Interviewer: The starting design is an antibody Fv against NADH dehydrogenase [ubiquinone] 1 beta subcomplex subunit 7 from Basidiomycota.

Target: MADTHTASVQEANAARLPLGYRDQCSALLIPLNKCRKQTLYAPWKCEDERHTYEKCQYDDFIRRQRELSQLKKAKLEAAEE

Starting design: VH: QVQLVQSGAEVKKPGASVKVSCKASGYTSTNSTINWVRQAPGQGLEWMGWILPGLDMADYAQKVQGRVTMTADTSTSTAYMDLRSLRSDDTAVYYCARHIYSGSGLDEEVWGQGTTVTVSS VL: DIVMTQTPLSLSVTPGQPASISCKSSQSLLFSNRYDGLYWYLQKPGQPPQLLIYEASNRASGVPDRFSGSGSGTDFTLKISRVEAEDVGIYYCMQSLNGHYTFGQGTKVEIK

Structure prediction before any mutation:
């Protein structure tokens, strides 16, 4: 719970986050977007904010891949019965 | 690592529309700027615009303002550029480009292979 | 729009010799006295463009150290210390100061 990176509804609304980006990494997107606005969207700026956000998204992607592999194994084993 | 694969060549008549897709292969969770750049035959590079999906924001070159819409679908890792009211001078190769974080602390810029759009009467 | 002017537009170089390309902008690219929004690209024959230099002087990943960028404000230079056959193509400068990007006209580099 203290380890989640999910923005509250109030935080997400205040930051005007798009609905598709209100995931478990959304609290990290808020400071990234603030930095982007402050640097006039310069493509190579906000390195720390990008790295933090990217790590969160990568960790979630790896978790979902492991879950998918486990479900495929279980489905295949059930079909062999 | 990450590759950008664009949709195939298109032949269109003046007044039609074209929608070019740009799909990232592999892991693509980045909320990076997606740029579109075109190149008419024998000509230089012309920036068309960018989209930043995490801000729900886009900005377009004045020459195409009002005729272009850029979108992104995070569920399929695909960006789109929709150009309407086509003219013969829209004949070009259209490229997408993305800023990719490599995980080593170095960032990269990756370009798609290009999509040829031919507008002829 | 910010106009980017490159000189020369064409350059023929003996292999192993240096090359220098100038890029001038119609207004200063220096953002908040901190960095210049200036980029250099190479487009090799039949390929998409590739980034060489970002923010005037930083080499992109994998770019050989014979490429260097310099300059600030309105005047920028790309140097190739020793031109190799693989460096043939068209070089573009690009600005990103106001979130609206513009490219220079390009400089074609050929081998004599």
């Amino acid at each position: 719970m203290a380890d989640t990176h999910t923005a509250s509804v109030q935080e997400a609304n205040a930051a005007r986050l798009p609905l598709g980006y209100r995931d478990q990494c959304s609290a990290l997107l808020i400071p990234l977007n603030k930095c982007r606005k402050q640097t006039l969207y310069a493509p190579w700026k906000c390195e720390d904010e990008r790295h933090t956000y990217e790590k969160c998204q990568y960790d979630d992607f790896i978790r979902r891949q492991r879950e998918l592999s486990q479900l495929k194994k279980a489905k295949l084993e059930a079909a062999e019965e | 690592q990450v590759q950008l694969v664009q949709s195939g060549a298109e032949v269109k008549k003046p007044g039609a529309s074209v929608k070019v897709s740009c799909k990232a292969s592999g892991y693509t969770s980045t909320n990076s700027t997606i740029n579109w750049v075109r190149q008419a035959p024998g000509q230089g590079l012309e920036w068309m615009g960018w989209i930043l999906p995490g801000l729900d924001m886009a900005d377009y070159a004045q020459k195409v303002q009002g005729r272009v819409t850029m979108t992104a679908d995070t569920s399929t890792s695909t960006a789109y550029m929709d150009l309407r009211s086509l003219r013969s001078d829209d004949t070009a190769v259209y490229y997408c480009a993305r800023h990719i974080y490599s995980g080593s602390g170095l960032d990269e810029e990756v370009w798609g292979q290009g999509t040829t759009v031919t507008v002829s009467s | 729009d910010i106009v980017m002017t490159q000189t020369p537009l064409s350059l023929s170089v003996t292999p192993g010799q240096p090359a220098s390309i100038s890029c001038k902008s119609s207004q200063s690219l220096l953002f908040s006295n901190r960095y210049d929004g200036l980029y250099w690209y190479l487009q090799k024959p039949g390929q998409p463009p590739q980034l060489l230099i970002y923010e005037a002087s930083n080499r992109a990943s994998g770019v050989p150290d014979r490429f260097s960028g310099s300059g600030s404000g309105t005047d920028f230079t790309l140097k190739i210390s020793r031109v190799e056959a693989e460096d043939v193509g068209i070089y573009y400068c690009m600005q990103s100061l106001n979130g609206h990007y513009t490219f220079g006209q390009g400089t074609k580099v050929e081998i004599k």

How does it sit?

Designer: Its heavy chain, HC, lies across the target's helices and reaches loop residues Tyr21 and Tyr41. Its light chain, LC, cups the target from Thr39 to Lys45. Residues marked HC or LC are the binder's, all others are the target's, and numbering is sequential along each chain. Structures and binding changes alike come from computation, not lab measurement. Each candidate is built on the incumbent, the best design so far, and its mutations are kept only if it does better.

Interviewer: Suppose HC Tyr27 to Phe and LC Tyr101 to Phe are introduced. What happens to binding?

Designer: It is predicted to weaken. HC Phe27 still rests against Gln57, Tyr58 and Phe61, but the hydrogen bond to the Tyr58 backbone disappears. LC Phe101 settles against Pro43, which the tyrosine only grazes. The lost bond may matter, though neither mutation is isolated.

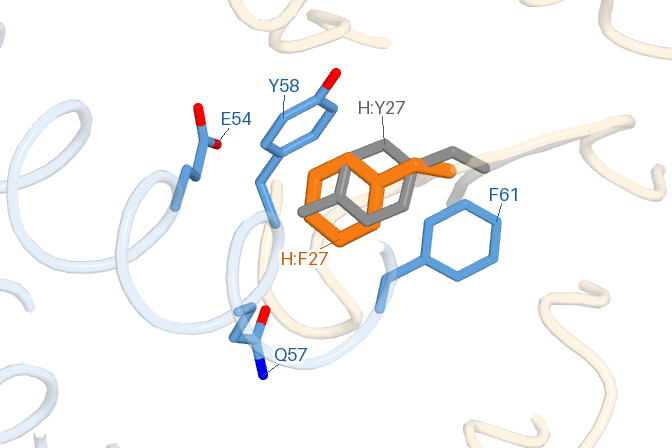
HC Tyr27 to Phe near Gln57, Tyr58 and Phe61, with the old side chain gray, the new one orange and target residues blue. Dashes in these pictures mark polar contacts in a single prediction; the description keeps to bonds found in a majority of the models.

Interviewer: What's the likely effect of LC Tyr39 to Ile?

Designer: A predicted loss in binding. The tyrosine lies against Pro43 and Trp44, and the variant has no reliable placement. A shorter, branched side chain may not reach those rings.

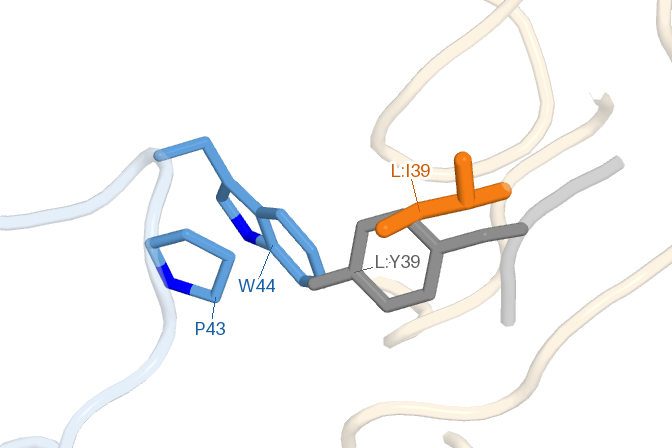
LC Tyr39 to Ile beside Pro43 and Trp44.

Interviewer: Tell me whether HC Ser29 to Phe binds better or worse than the incumbent.

Designer: Far worse, by prediction. The serine only brushes Tyr53 and Glu54, and the variant's position is uncertain, so contacts explain little. Perhaps a ring has no room here.

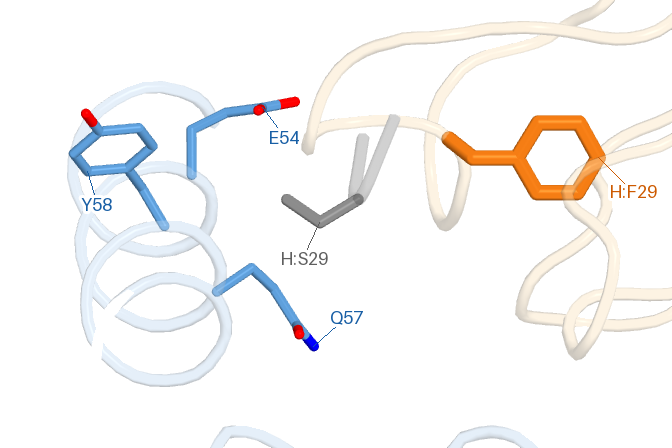
HC Ser29 to Phe, overlaid on the earlier pose, near Glu54, Gln57 and Tyr58.

Interviewer: With HC Tyr27 to Phe and HC Gly54 to Tyr, does the binder hold on as well?

Designer: No, its modelled hold is much weaker. In the incumbent, HC Tyr27 hydrogen-bonds to the Tyr58 backbone, and the HC Gly54 backbone to Asn33. This candidate finds no convincing fit. The earlier pair containing HC Phe27 suffers less, which casts suspicion on replacing the glycine.

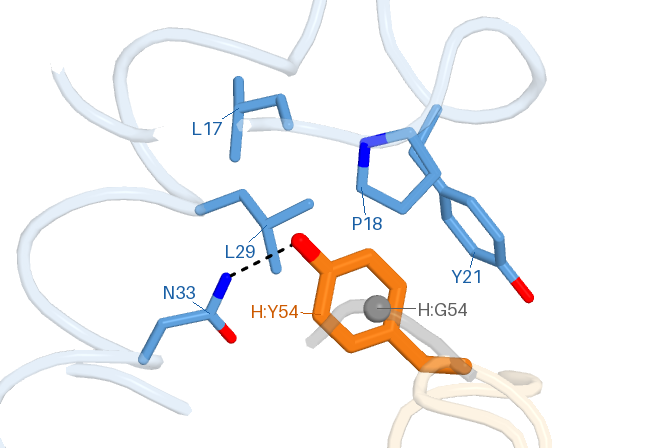
HC Gly54 to Tyr near Pro18, Tyr21, Leu29 and Asn33.

Interviewer: Could HC His99 to Asp cost some grip?

Designer: Yes, the predicted grip loosens sharply. The histidine leans on Trp44 and hydrogen-bonds to the Pro43 backbone. Aspartate has neither a ring nor a side-chain donor, a plausible cause, though no dependable structure shows it.

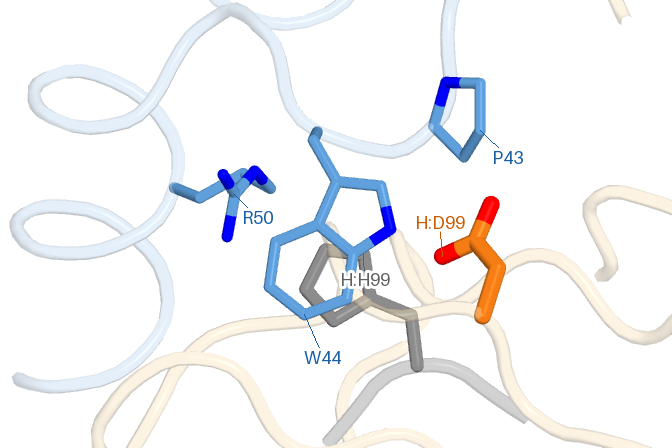
HC His99 to Asp, overlaid on the earlier pose, with Pro43, Trp44 and Arg50.

Interviewer: Suppose HC Thr30 to Leu goes in. What happens?

Designer: Binding is expected to improve, making this the incumbent. The threonine has no consistent partner, whereas the leucine's backbone hydrogen-bonds to Tyr21. HC Tyr27 gains a bond to the Gln57 backbone, and HC Asn31 gains one to Arg36. None involves the leucine side chain, so it may act by adjusting the loop.

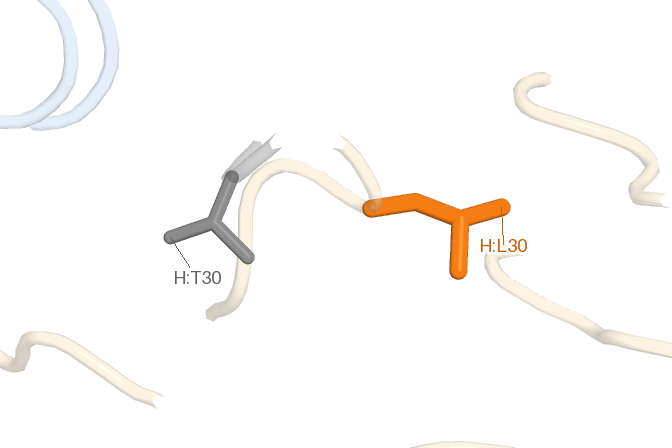
HC Thr30 to Leu, with the old binder overlaid on the new pose.

Interviewer: What's the likely effect of HC Asn31 to Gln with HC Tyr101 to Ser?

Designer: A loss in computed binding. HC Gln31 keeps the bonds to Arg36 but trades contact with Tyr21 for Arg50. HC Ser101 hydrogen-bonds to His51, where the tyrosine covers His51 and Glu54. HC Tyr27 also loses Gln57. Either mutation could be responsible.

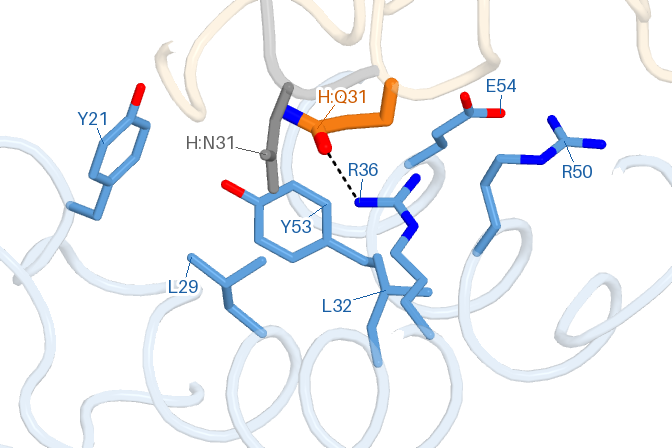
HC Asn31 to Gln among Tyr21, Arg36, Arg50 and Tyr53.

Interviewer: Does LC Tyr54 to Leu leave binding better or worse?

Designer: Worse, the prediction says. Both side chains touch Trp44 from this framework position, but an aromatic ring may suit the indole better. Elsewhere, despite some new contacts, HC Asp107 loses His51 and HC Tyr27 loses its bond to Gln57.

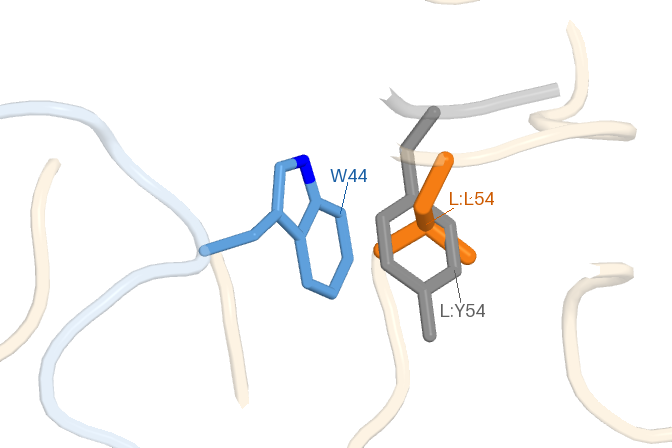
LC Tyr54 to Leu beside Trp44.

Interviewer: Does the HC Ser32 to Asp variant still hold on as well?

Designer: Yes, and it is predicted to hold even better, so it becomes the incumbent. The serine hardly reaches Arg36, while aspartate forms a salt bridge with it, probably the source of the gain. Next door, HC Asn31 loses its backbone bond to Arg36 and gains a hydrogen bond to Glu54.

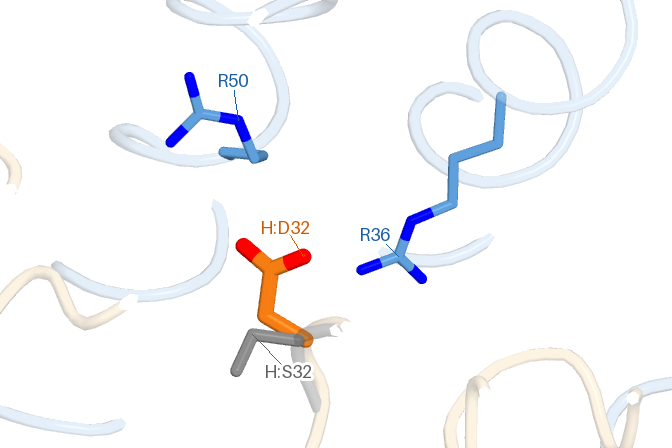
HC Ser32 to Asp with Arg36 and Arg50.

Interviewer: Could HC Tyr27 to Phe with HC Gly54 to Leu loosen the grip?

Designer: Yes, greatly, as modelled. The incumbent's hydrogen bonds from these positions to the Gln57 backbone and to Asn33 are at stake, and the variant cannot be placed with confidence. The turn at HC Gly54 may need glycine's small size or flexibility, but that position never changes alone.

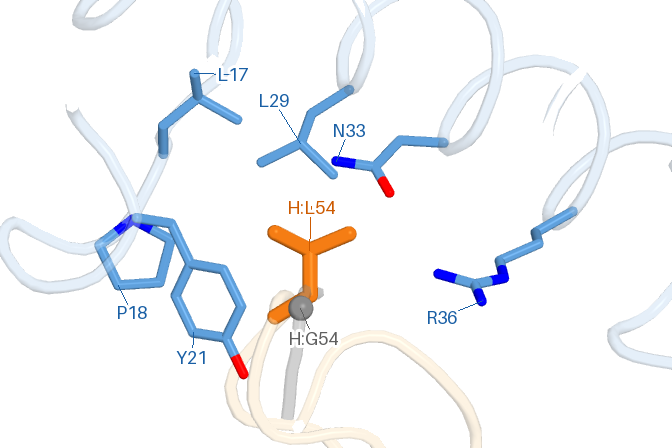
HC Gly54 to Leu near Tyr21, Leu29, Asn33 and Arg36.

Interviewer: Suppose HC His99 to Glu is introduced. What follows?

Designer: Predicted binding falls steeply. The histidine now touches Trp44 and hydrogen-bonds to Arg50. An acid might seem a natural partner for arginine, yet glutamate, like aspartate, yields no trustworthy arrangement. The ring's fit may count for more than charge.

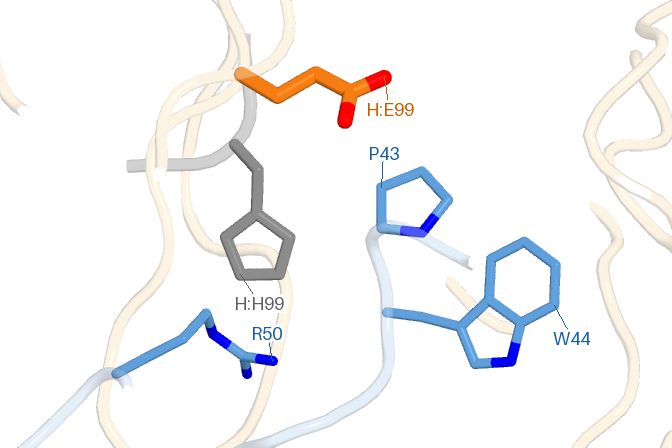
HC His99 to Glu with Pro43, Trp44 and Arg50.

Interviewer: What's the likely effect of HC Leu55 to Tyr?

Designer: A large predicted loss. The leucine nestles among Asn33, Lys37 and Tyr41. Tyrosine may be too long and rigid for that niche, although the variant's structure is uncertain.

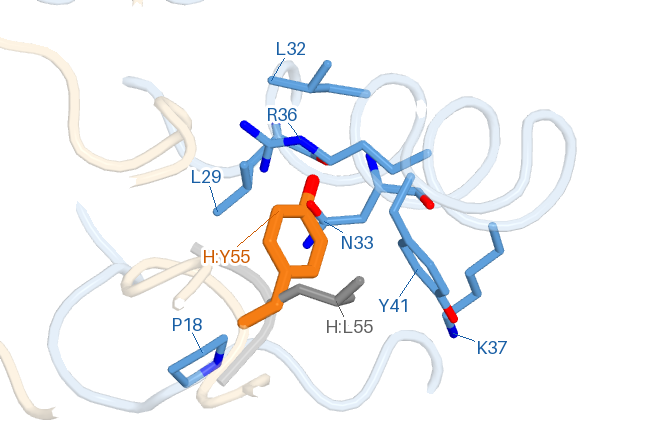
HC Leu55 to Tyr, overlaid on the earlier pose, near Asn33, Lys37 and Tyr41.

Interviewer: Is HC His99 to Leu with HC Tyr101 to Thr better or worse than the incumbent?

Designer: Far worse in computed binding. The pair removes one ring from Trp44 and Arg50 and another from His51 and Glu54, and no clear docking emerges. Both losses could matter, and their shares cannot be separated.

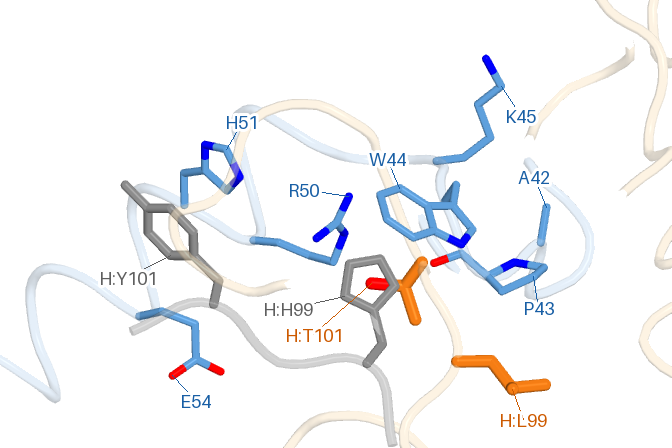
HC His99 to Leu and HC Tyr101 to Thr, overlaid on the earlier pose, near Trp44, Arg50, His51 and Glu54.

Interviewer: Does LC Tyr35 to Lys hold on as well as before?

Designer: No, it is expected to hold less well. The tyrosine lies along Ala42 and Lys45, while the new lysine merely skims Lys45. Lost ring surface and repulsion between like charges are both plausible reasons.

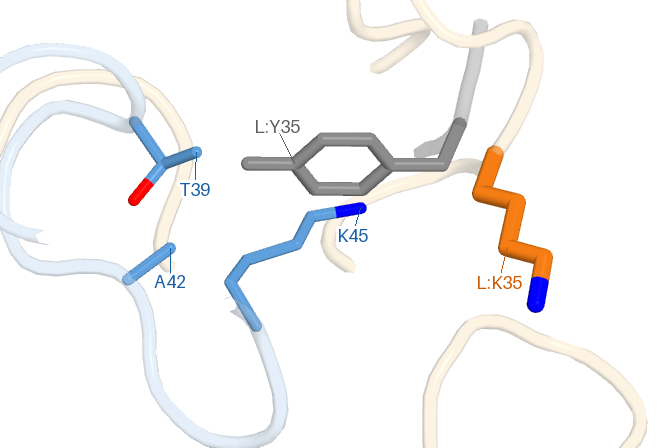
LC Tyr35 to Lys near Thr39, Ala42 and Lys45.

Interviewer: Could LC Tyr35 to Trp with LC Tyr101 to Asp cost some grip?

Designer: No, the predicted grip tightens, and both are kept. LC Trp35 meets Ala42 and Lys45 as tyrosine does, with a broader ring. LC Asp101 gives up Pro43 and finds no regular partner. LC Tyr39 and LC Ser96 also leave Pro43, while HC Asn31 gains Tyr21 and HC Leu52 gains Tyr41. The larger ring may help, but neither mutation can take the credit alone.

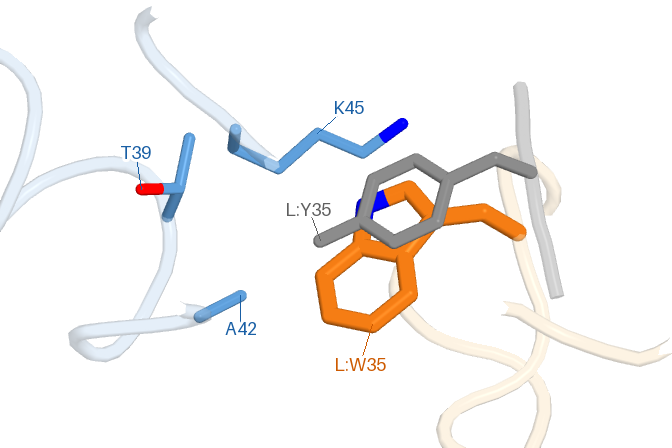
LC Tyr35 to Trp near Thr39, Ala42 and Lys45.

Interviewer: Which design comes out best overall?

Designer: The one carrying HC Thr30 to Leu, HC Ser32 to Asp, LC Tyr35 to Trp and LC Tyr101 to Asp. Its predicted binding is far better than the starting design's, with moderate confidence in the modelled interface.

Its sequence is: VH: QVQLVQSGAEVKKPGASVKVSCKASGYTSLNDTINWVRQAPGQGLEWMGWILPGLDMADYAQKVQGRVTMTADTSTSTAYMDLRSLRSDDTAVYYCARHIYSGSGLDEEVWGQGTTVTVSS VL: DIVMTQTPLSLSVTPGQPASISCKSSQSLLFSNRWDGLYWYLQKPGQPPQLLIYEASNRASGVPDRFSGSGSGTDFTLKISRVEAEDVGIYYCMQSLNGHDTFGQGTKVEIK

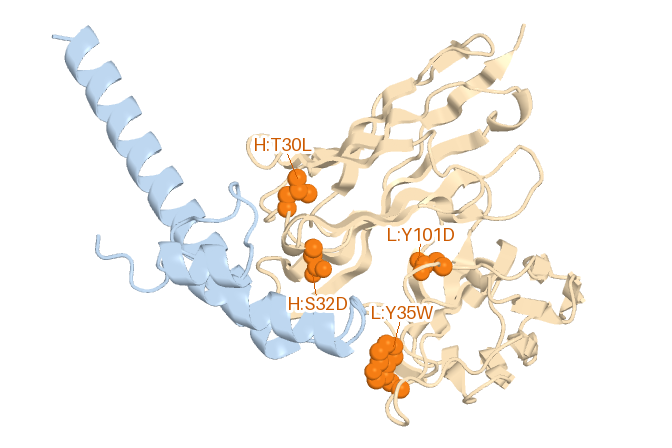
The final complex, with the target pale blue, the binder pale orange and side chains that differ from the start as orange spheres.

Interviewer: What does this target want from a binder?

Designer: Along the helices, the predictions favor a polar network: an acid at HC 32, which pairs with Arg36 and Arg50 in the final model, and hydrogen bonds from HC Tyr27 and HC Asn31, with leucine at HC 30 in the same loop. They also favor rings: HC His99 and LC Tyr54 around Trp44, LC Tyr39 left in place, HC Tyr101 over His51 and Glu54, and an aromatic at LC 35 against Ala42 and Lys45.

They favor keeping HC 29 small, HC 55 as leucine and, on evidence from paired mutations only, HC 54 as glycine. They argue against bulky rings at those positions, acids at HC 99, lysine at LC 35, and aliphatic replacements for the tyrosines near Trp44.